Q: The target is a putative restriction endonuclease domain-containing protein from Nocardiopsaceae.

Target sequence: MSTPVSAAEHDLAALADHLDPPEGYRVEIIAANLVVSPTPVGPRIKIASRLQYALRDVLTPDLEIAQTATLVIPHTGERYVPDLVVLPETLLDEHIWKFPATQALLAVEITSPGNAETDRVKKPRGYALGEVPAYLLIDTEHGRWTLFEEPERGVYQRQTQVNTGAKLLLPHPFTGPVDTARIV

Starting minibinder: MIEFAVMLNEKGEPEVLMERSEGGFSRKAFKPPRMTEDGELEIVVPLDEKGSLKKLLLVIKLPPGQVIELRLNENNGLAISIMPKEEFEKLIQ

This is the structural model for those sequences.
Amino acid sequence: MSTPVSAAEHDLAALADHLDPPEGYRVEIIAANLVVSPTPVGPRIKIASRLQYALRDVLTPDLEIAQTATLVIPHTGERYVPDLVVLPETLLDEHIWKFPATQALLAVEITSPGNAETDRVKKPRGYALGEVPAYLLIDTEHGRWTLFEEPERGVYQRQTQVNTGAKLLLPHPFTGPVDTARIV
Amino acid sequence: MIEFAVMLNEKGEPEVLMERSEGGFSRKAFKPPRMTEDGELEIVVPLDEKGSLKKLLLVIKLPPGQVIELRLNENNGLAISIMPKEEFEKLIQ
């Protein structure tokens, strides 16, 4: 007698592990959904590239910036592919593609028309459950940057919002602000 | 949005519970789902982009009483969820 699978994440993780998506697609697991979506296009890639250079100026040497890395949220089994993630640089020497979200210092999501509600609503909860100290949302539709900090029990306790054009202060261990005017 | 939902009936055969299109989509219908020789549910998902036809093949051992629901939007984003039939029925009311 088989027991029905009660956790949707467990079934979806198995499906994700055996899926062969078409070229140019990526796979995430977000709030009990396996999401197969096209990879980001040029404008989003450009923002990510510019931000990567800006972040490099404020990183300590023990940290590195990755794109295309998959973060696993250990509490929920969700899998996110942030536009940028900051990880210990030595972790990126490992031959793995799924990284524990608990190792990330910053996750960055850049909105596009098809994913904005996920980035604004679902992902802050998931990143907070993953104990990611900072989640940065670049909301291109509204010209706003939101920095979520201080995760506790799945909720970020601090939010800082600036309009594009302002300087955004980043928490420790970053050594200075990011000038948002040069990125979007 | 194209919505497509499948479960296995009492004989272990696929049964389409819902296939629905909304808005101005000119969309291909899903092919009937089938069971593979290994007893797994196979669904061919059409991913249609201008001038390019792509397909995603889903193969899954779907537990009895569970519904797999697929939601395909105009940007070829696909969301897949698996839930008990009772939960699915509440969502479509």

A: All structures and effects on binding here are computed by a model, not measured.

Q: What does E to D at position 10 of the binder do?

A: The variant ranks about level with the starting design, which remains the current lead. This loop position makes no consistent contact with the target as either E or D, so shortening the acidic side chain has no evident interaction to alter.

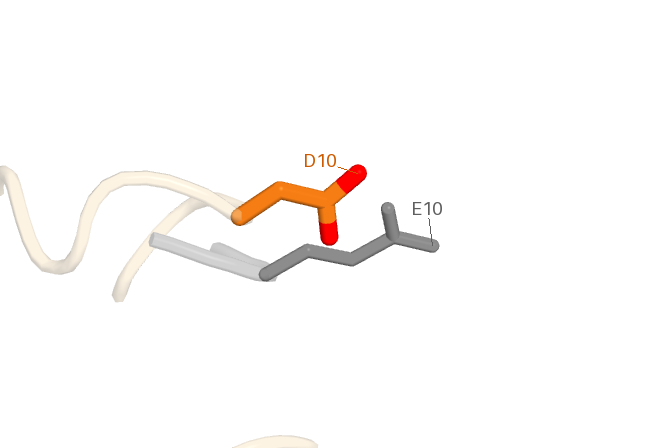
E to D at position 10, with the old side chain gray and the new one orange; target residues, blue in these close-ups, are too distant to appear here. Dashes in these pictures mark polar contacts in a single prediction; the description keeps to bonds found in a majority of the models.

Q: What about L to K at position 78?

A: It is predicted to weaken binding, so L stays. In strand 7 of the binder, L78 rests against the target's V36, and their backbones share a hydrogen bond. With K, the binder adopts a different pose in which this residue has neither contact and only grazes the target's D20. A charged side chain probably suits the hydrophobic surface at V36 poorly.

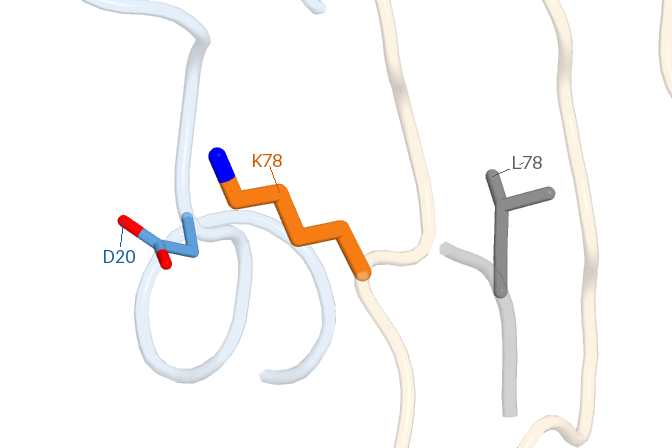
L to K at position 78, with the target's D20 and the old binder superimposed on the new pose.

Q: How does I to F at position 80 fare?

A: It scores far below the current lead and is dropped. I80, also in strand 7, nestles against the target's L15 and L34 and forms a backbone hydrogen bond with L34. With F, the model cannot place the binder reliably, so there are no new contacts to interpret. The ring may be too bulky for a space that accepts isoleucine.

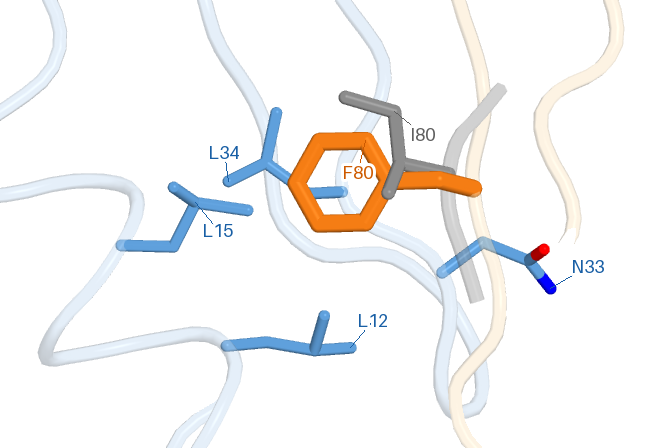
I to F at position 80, overlaid on the earlier pose, with the target's L12, L15, N33 and L34.

Q: And N to S at position 76?

A: Predicted affinity decreases, and N is kept. N76 lies in a binder loop against the target's Y25, whereas the shorter S76 contacts the target's G114. Elsewhere, the binder's K54 picks up the target's Y25, while the binder's I60 loses the target's L15. Serine may be too short to do the job of asparagine, though the lost hydrophobic contact could also matter.

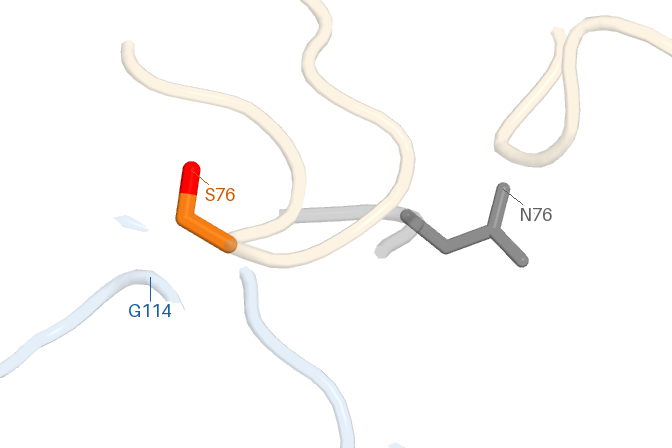
N to S at position 76, with the target's G114 and the old binder superimposed on the new pose.

Q: What happens with S to R at position 52?

A: This variant ranks better and becomes the current lead. Neither S nor R at this loop position holds a lasting contact with the target, so the contacts do not explain the gain.

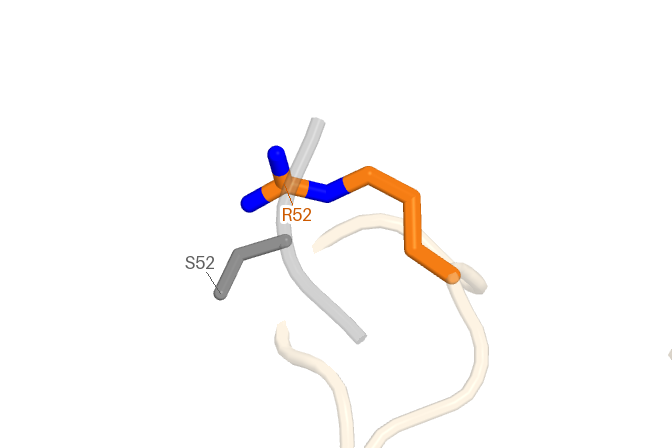
S to R at position 52, with the old binder superimposed on the new pose and no target residue near enough to draw.

Q: With R52 in place, what does G to I at position 77 do?

A: Predicted affinity increases, and I77 joins R52 in the current lead. G77, in strand 7, only brushes the target's V36, S37 and P38. Isoleucine settles against the target's S37 and G114, and the binder's neighboring N76 gains contact with the target's P38. The added side chain plausibly fills space that glycine leaves empty. Beta-branched residues also favor strands, which may steady this stretch.

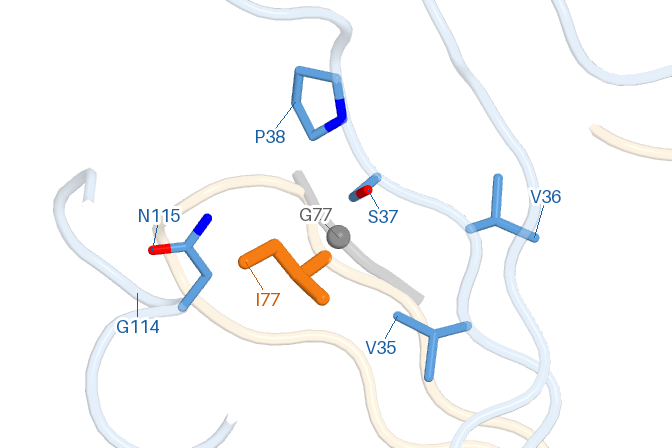
G to I at position 77, with the target's V35, V36, S37, P38, G114 and N115.

Q: How about I to Y at position 80?

A: By the model, this variant is far less likely to bind, so I80 stays. In the current lead, I80 meets the target's L34 through both packing and a backbone hydrogen bond. Tyrosine, like phenylalanine, yields no trustworthy arrangement of the complex. That suggests the trouble is the large ring they share, with or without a hydroxyl.

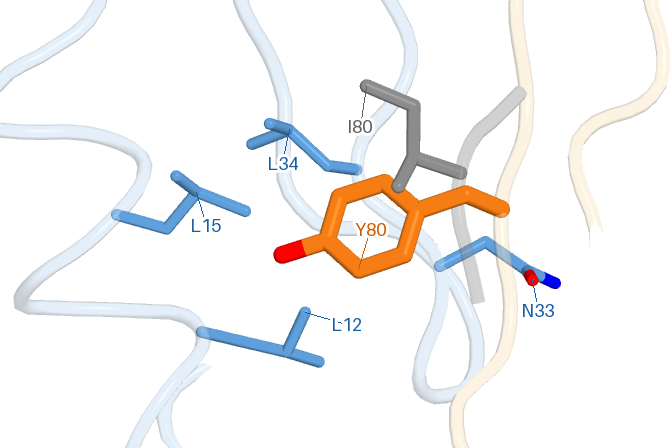
I to Y at position 80, with the target's L12, L15, N33 and L34.

Q: What is the result of L to F at position 78?

A: It ranks far worse than the current lead and is set aside. L78 in that design has its backbone hydrogen bond to the target's V36. F78 keeps the bond and also presses against V36, so the contacts alone do not account for the drop. A rigid ring may be harder to accommodate here than leucine.

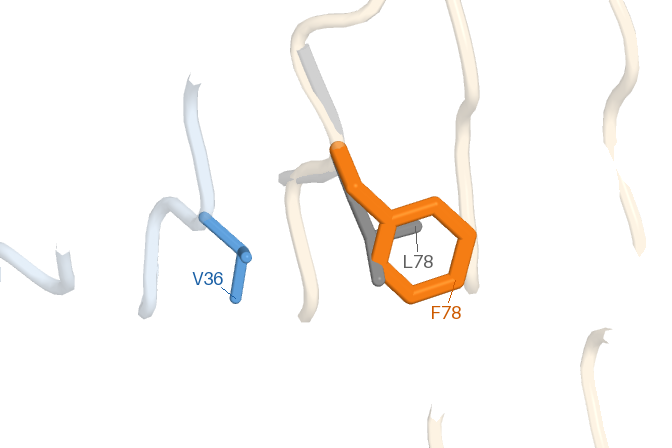
L to F at position 78, with the target's V36.

Q: And S to T at position 81?

A: The variant scores below the current lead, which keeps S81. This strand 7 serine lies at the edge of contact with the target's A32 and N33, while threonine makes a hydrogen bond to the backbone of A32. The extra methyl group might carry a steric cost, but the contacts reveal none. A new hydrogen bond does not guarantee a better prediction.

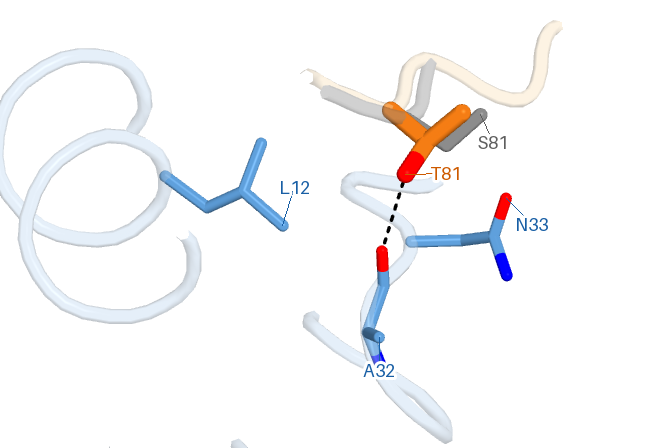
S to T at position 81, with the target's L12, A32 and N33.

Q: What does N to Y at position 76 give?

A: The mutation is predicted to weaken binding and is not carried forward. N76 fits against the target's Y25 and P38, but Y76 only skims those two residues, along with V36 and S37. Although aromatic rings often pair well with tyrosine and proline, this one seems unable to settle against them.

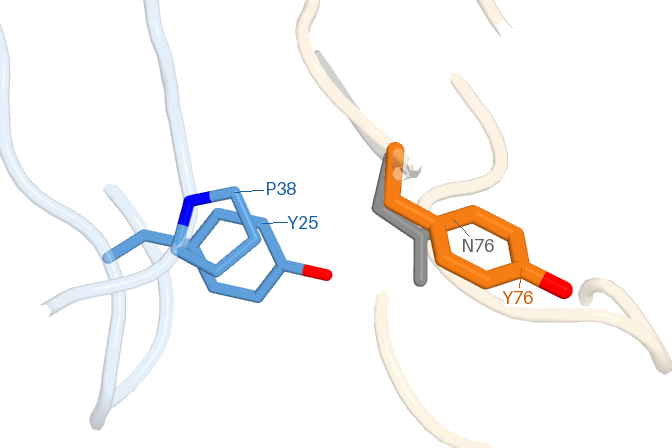
N to Y at position 76, with the target's Y25 and P38.

Q: And N to F at position 76?

A: That ranks worse than the current lead too, so N remains. Its snug contacts with the target's Y25 and P38 give way to glancing ones with Y25, V36 and P38. The binder's L47 gains a backbone hydrogen bond to the target's Y25, apparently without making up the difference. Both aromatic variants point toward a problem of size or shape.

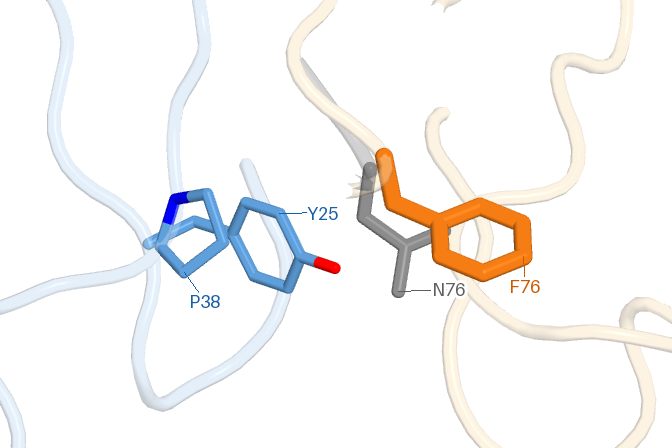
N to F at position 76, with the target's Y25 and P38.

Q: How does N to D at position 76 compare?

A: Predicted affinity is essentially unchanged, and the current lead keeps N. D76 preserves the packing against the target's Y25 and P38 and makes a hydrogen bond to Y25, while the binder's L56 gains contact with the target's P21. Aspartate closely matches asparagine in shape. Taken with S, Y and F, this suggests that fit matters more here than whether the side chain is neutral or acidic.

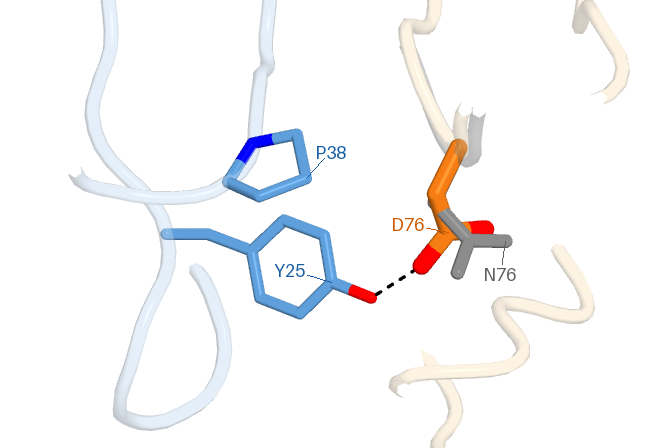
N to D at position 76, with the target's Y25 and P38.

Q: What about L to W at position 78?

A: Predicted affinity decreases sharply, and L is retained. L78 pairs its backbone with that of the target's V36, but with W the model finds no dependable pose. The largest side chain may obstruct that pairing, though no reliable structure is available to show it.

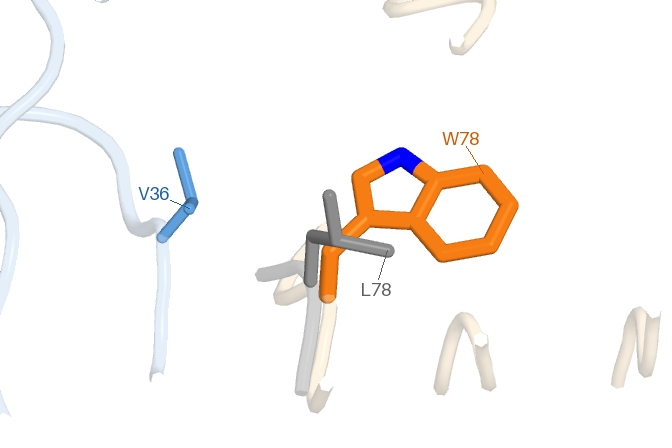
L to W at position 78, with the target's V36.

Q: What happens with P to K at position 63?

A: It is predicted to strengthen binding, and the current lead now carries K63 along with R52 and I77. P63, in a binder loop, scarcely reaches the target's D11, whereas the long, positively charged lysine forms a salt bridge with it. The binder's Q66 also gains a hydrogen bond to D11, and its I82 comes to rest against the same residue. The charge pairing probably helps, and removing proline may also let the loop adjust.

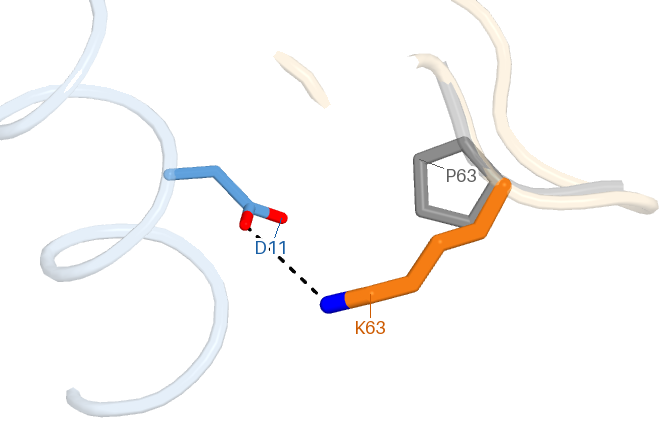
P to K at position 63, with the target's D11.

Q: And L to Y at position 78?

A: This variant scores far below the current lead, so L78 stays. Like leucine, Y78 makes the backbone hydrogen bond with the target's V36, but contacts shift elsewhere. The binder's L53 loses its packing against the target's P22 and Y25 and its backbone hydrogen bond to Y25. The binder's L47 takes over that packing, and its L56 gains contact with V36. Since F, W and Y all fare badly, aromatic bulk seems a poor match for this position.

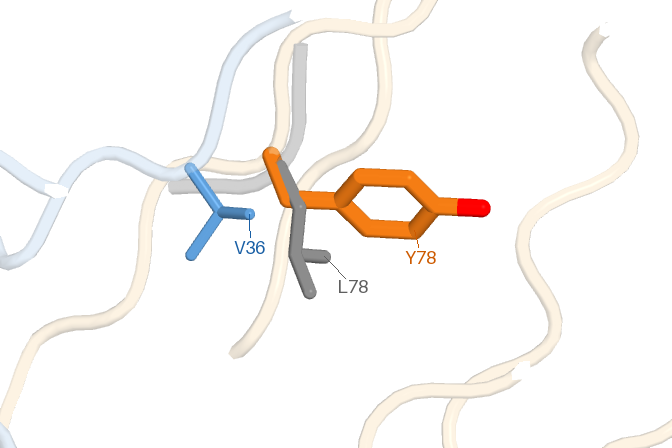
L to Y at position 78, with the target's V36.

Q: Which design ranks best overall?

A: The one combining S to R at position 52, P to K at position 63 and G to I at position 77. It ranks far better than the start, and its interface is predicted with confidence.

Its sequence: MIEFAVMLNEKGEPEVLMERSEGGFSRKAFKPPRMTEDGELEIVVPLDEKGRLKKLLLVIKLKPGQVIELRLNENNILAISIMPKEEFEKLIQ

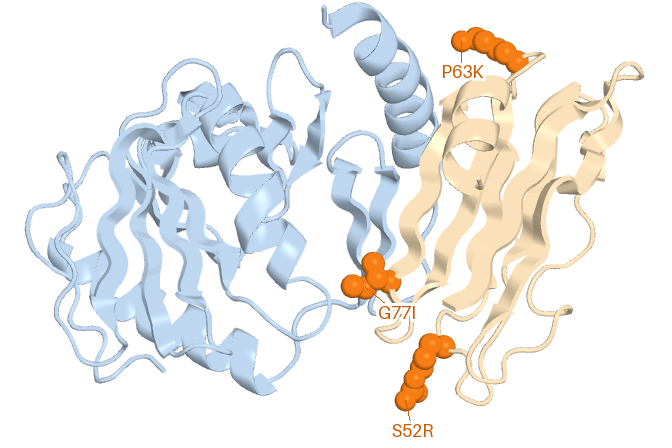
The whole final complex, with the target pale blue, the binder pale orange and the side chains that differ from the start as orange spheres.

Q: What does this target want from a binder?

A: The predictions favor a binder strand paired with the target's strand, with backbone hydrogen bonds from binder positions 78 and 80 to the target's V36 and L34. Aliphatic side chains suit this stretch: L at 78, I at 80, and I in place of G at 77 to reach the target's S37 and G114. Position 76 does best with a medium-sized polar residue, N or D, against the target's Y25 and P38.

Around that strand, the model favors K at 63 opposite the target's D11, and R at 52 for reasons the contacts leave open. The binder's L53, L56, L58, I60 and I82 cover a largely hydrophobic target surface formed by L12, L15, L19, P22 and Y25, although no variant tests them directly.

Above all, the predictions argue against aromatic rings at binder positions 78 and 80. They also disfavor K at 78, T in place of S at 81, and either serine or the rings of F and Y at 76.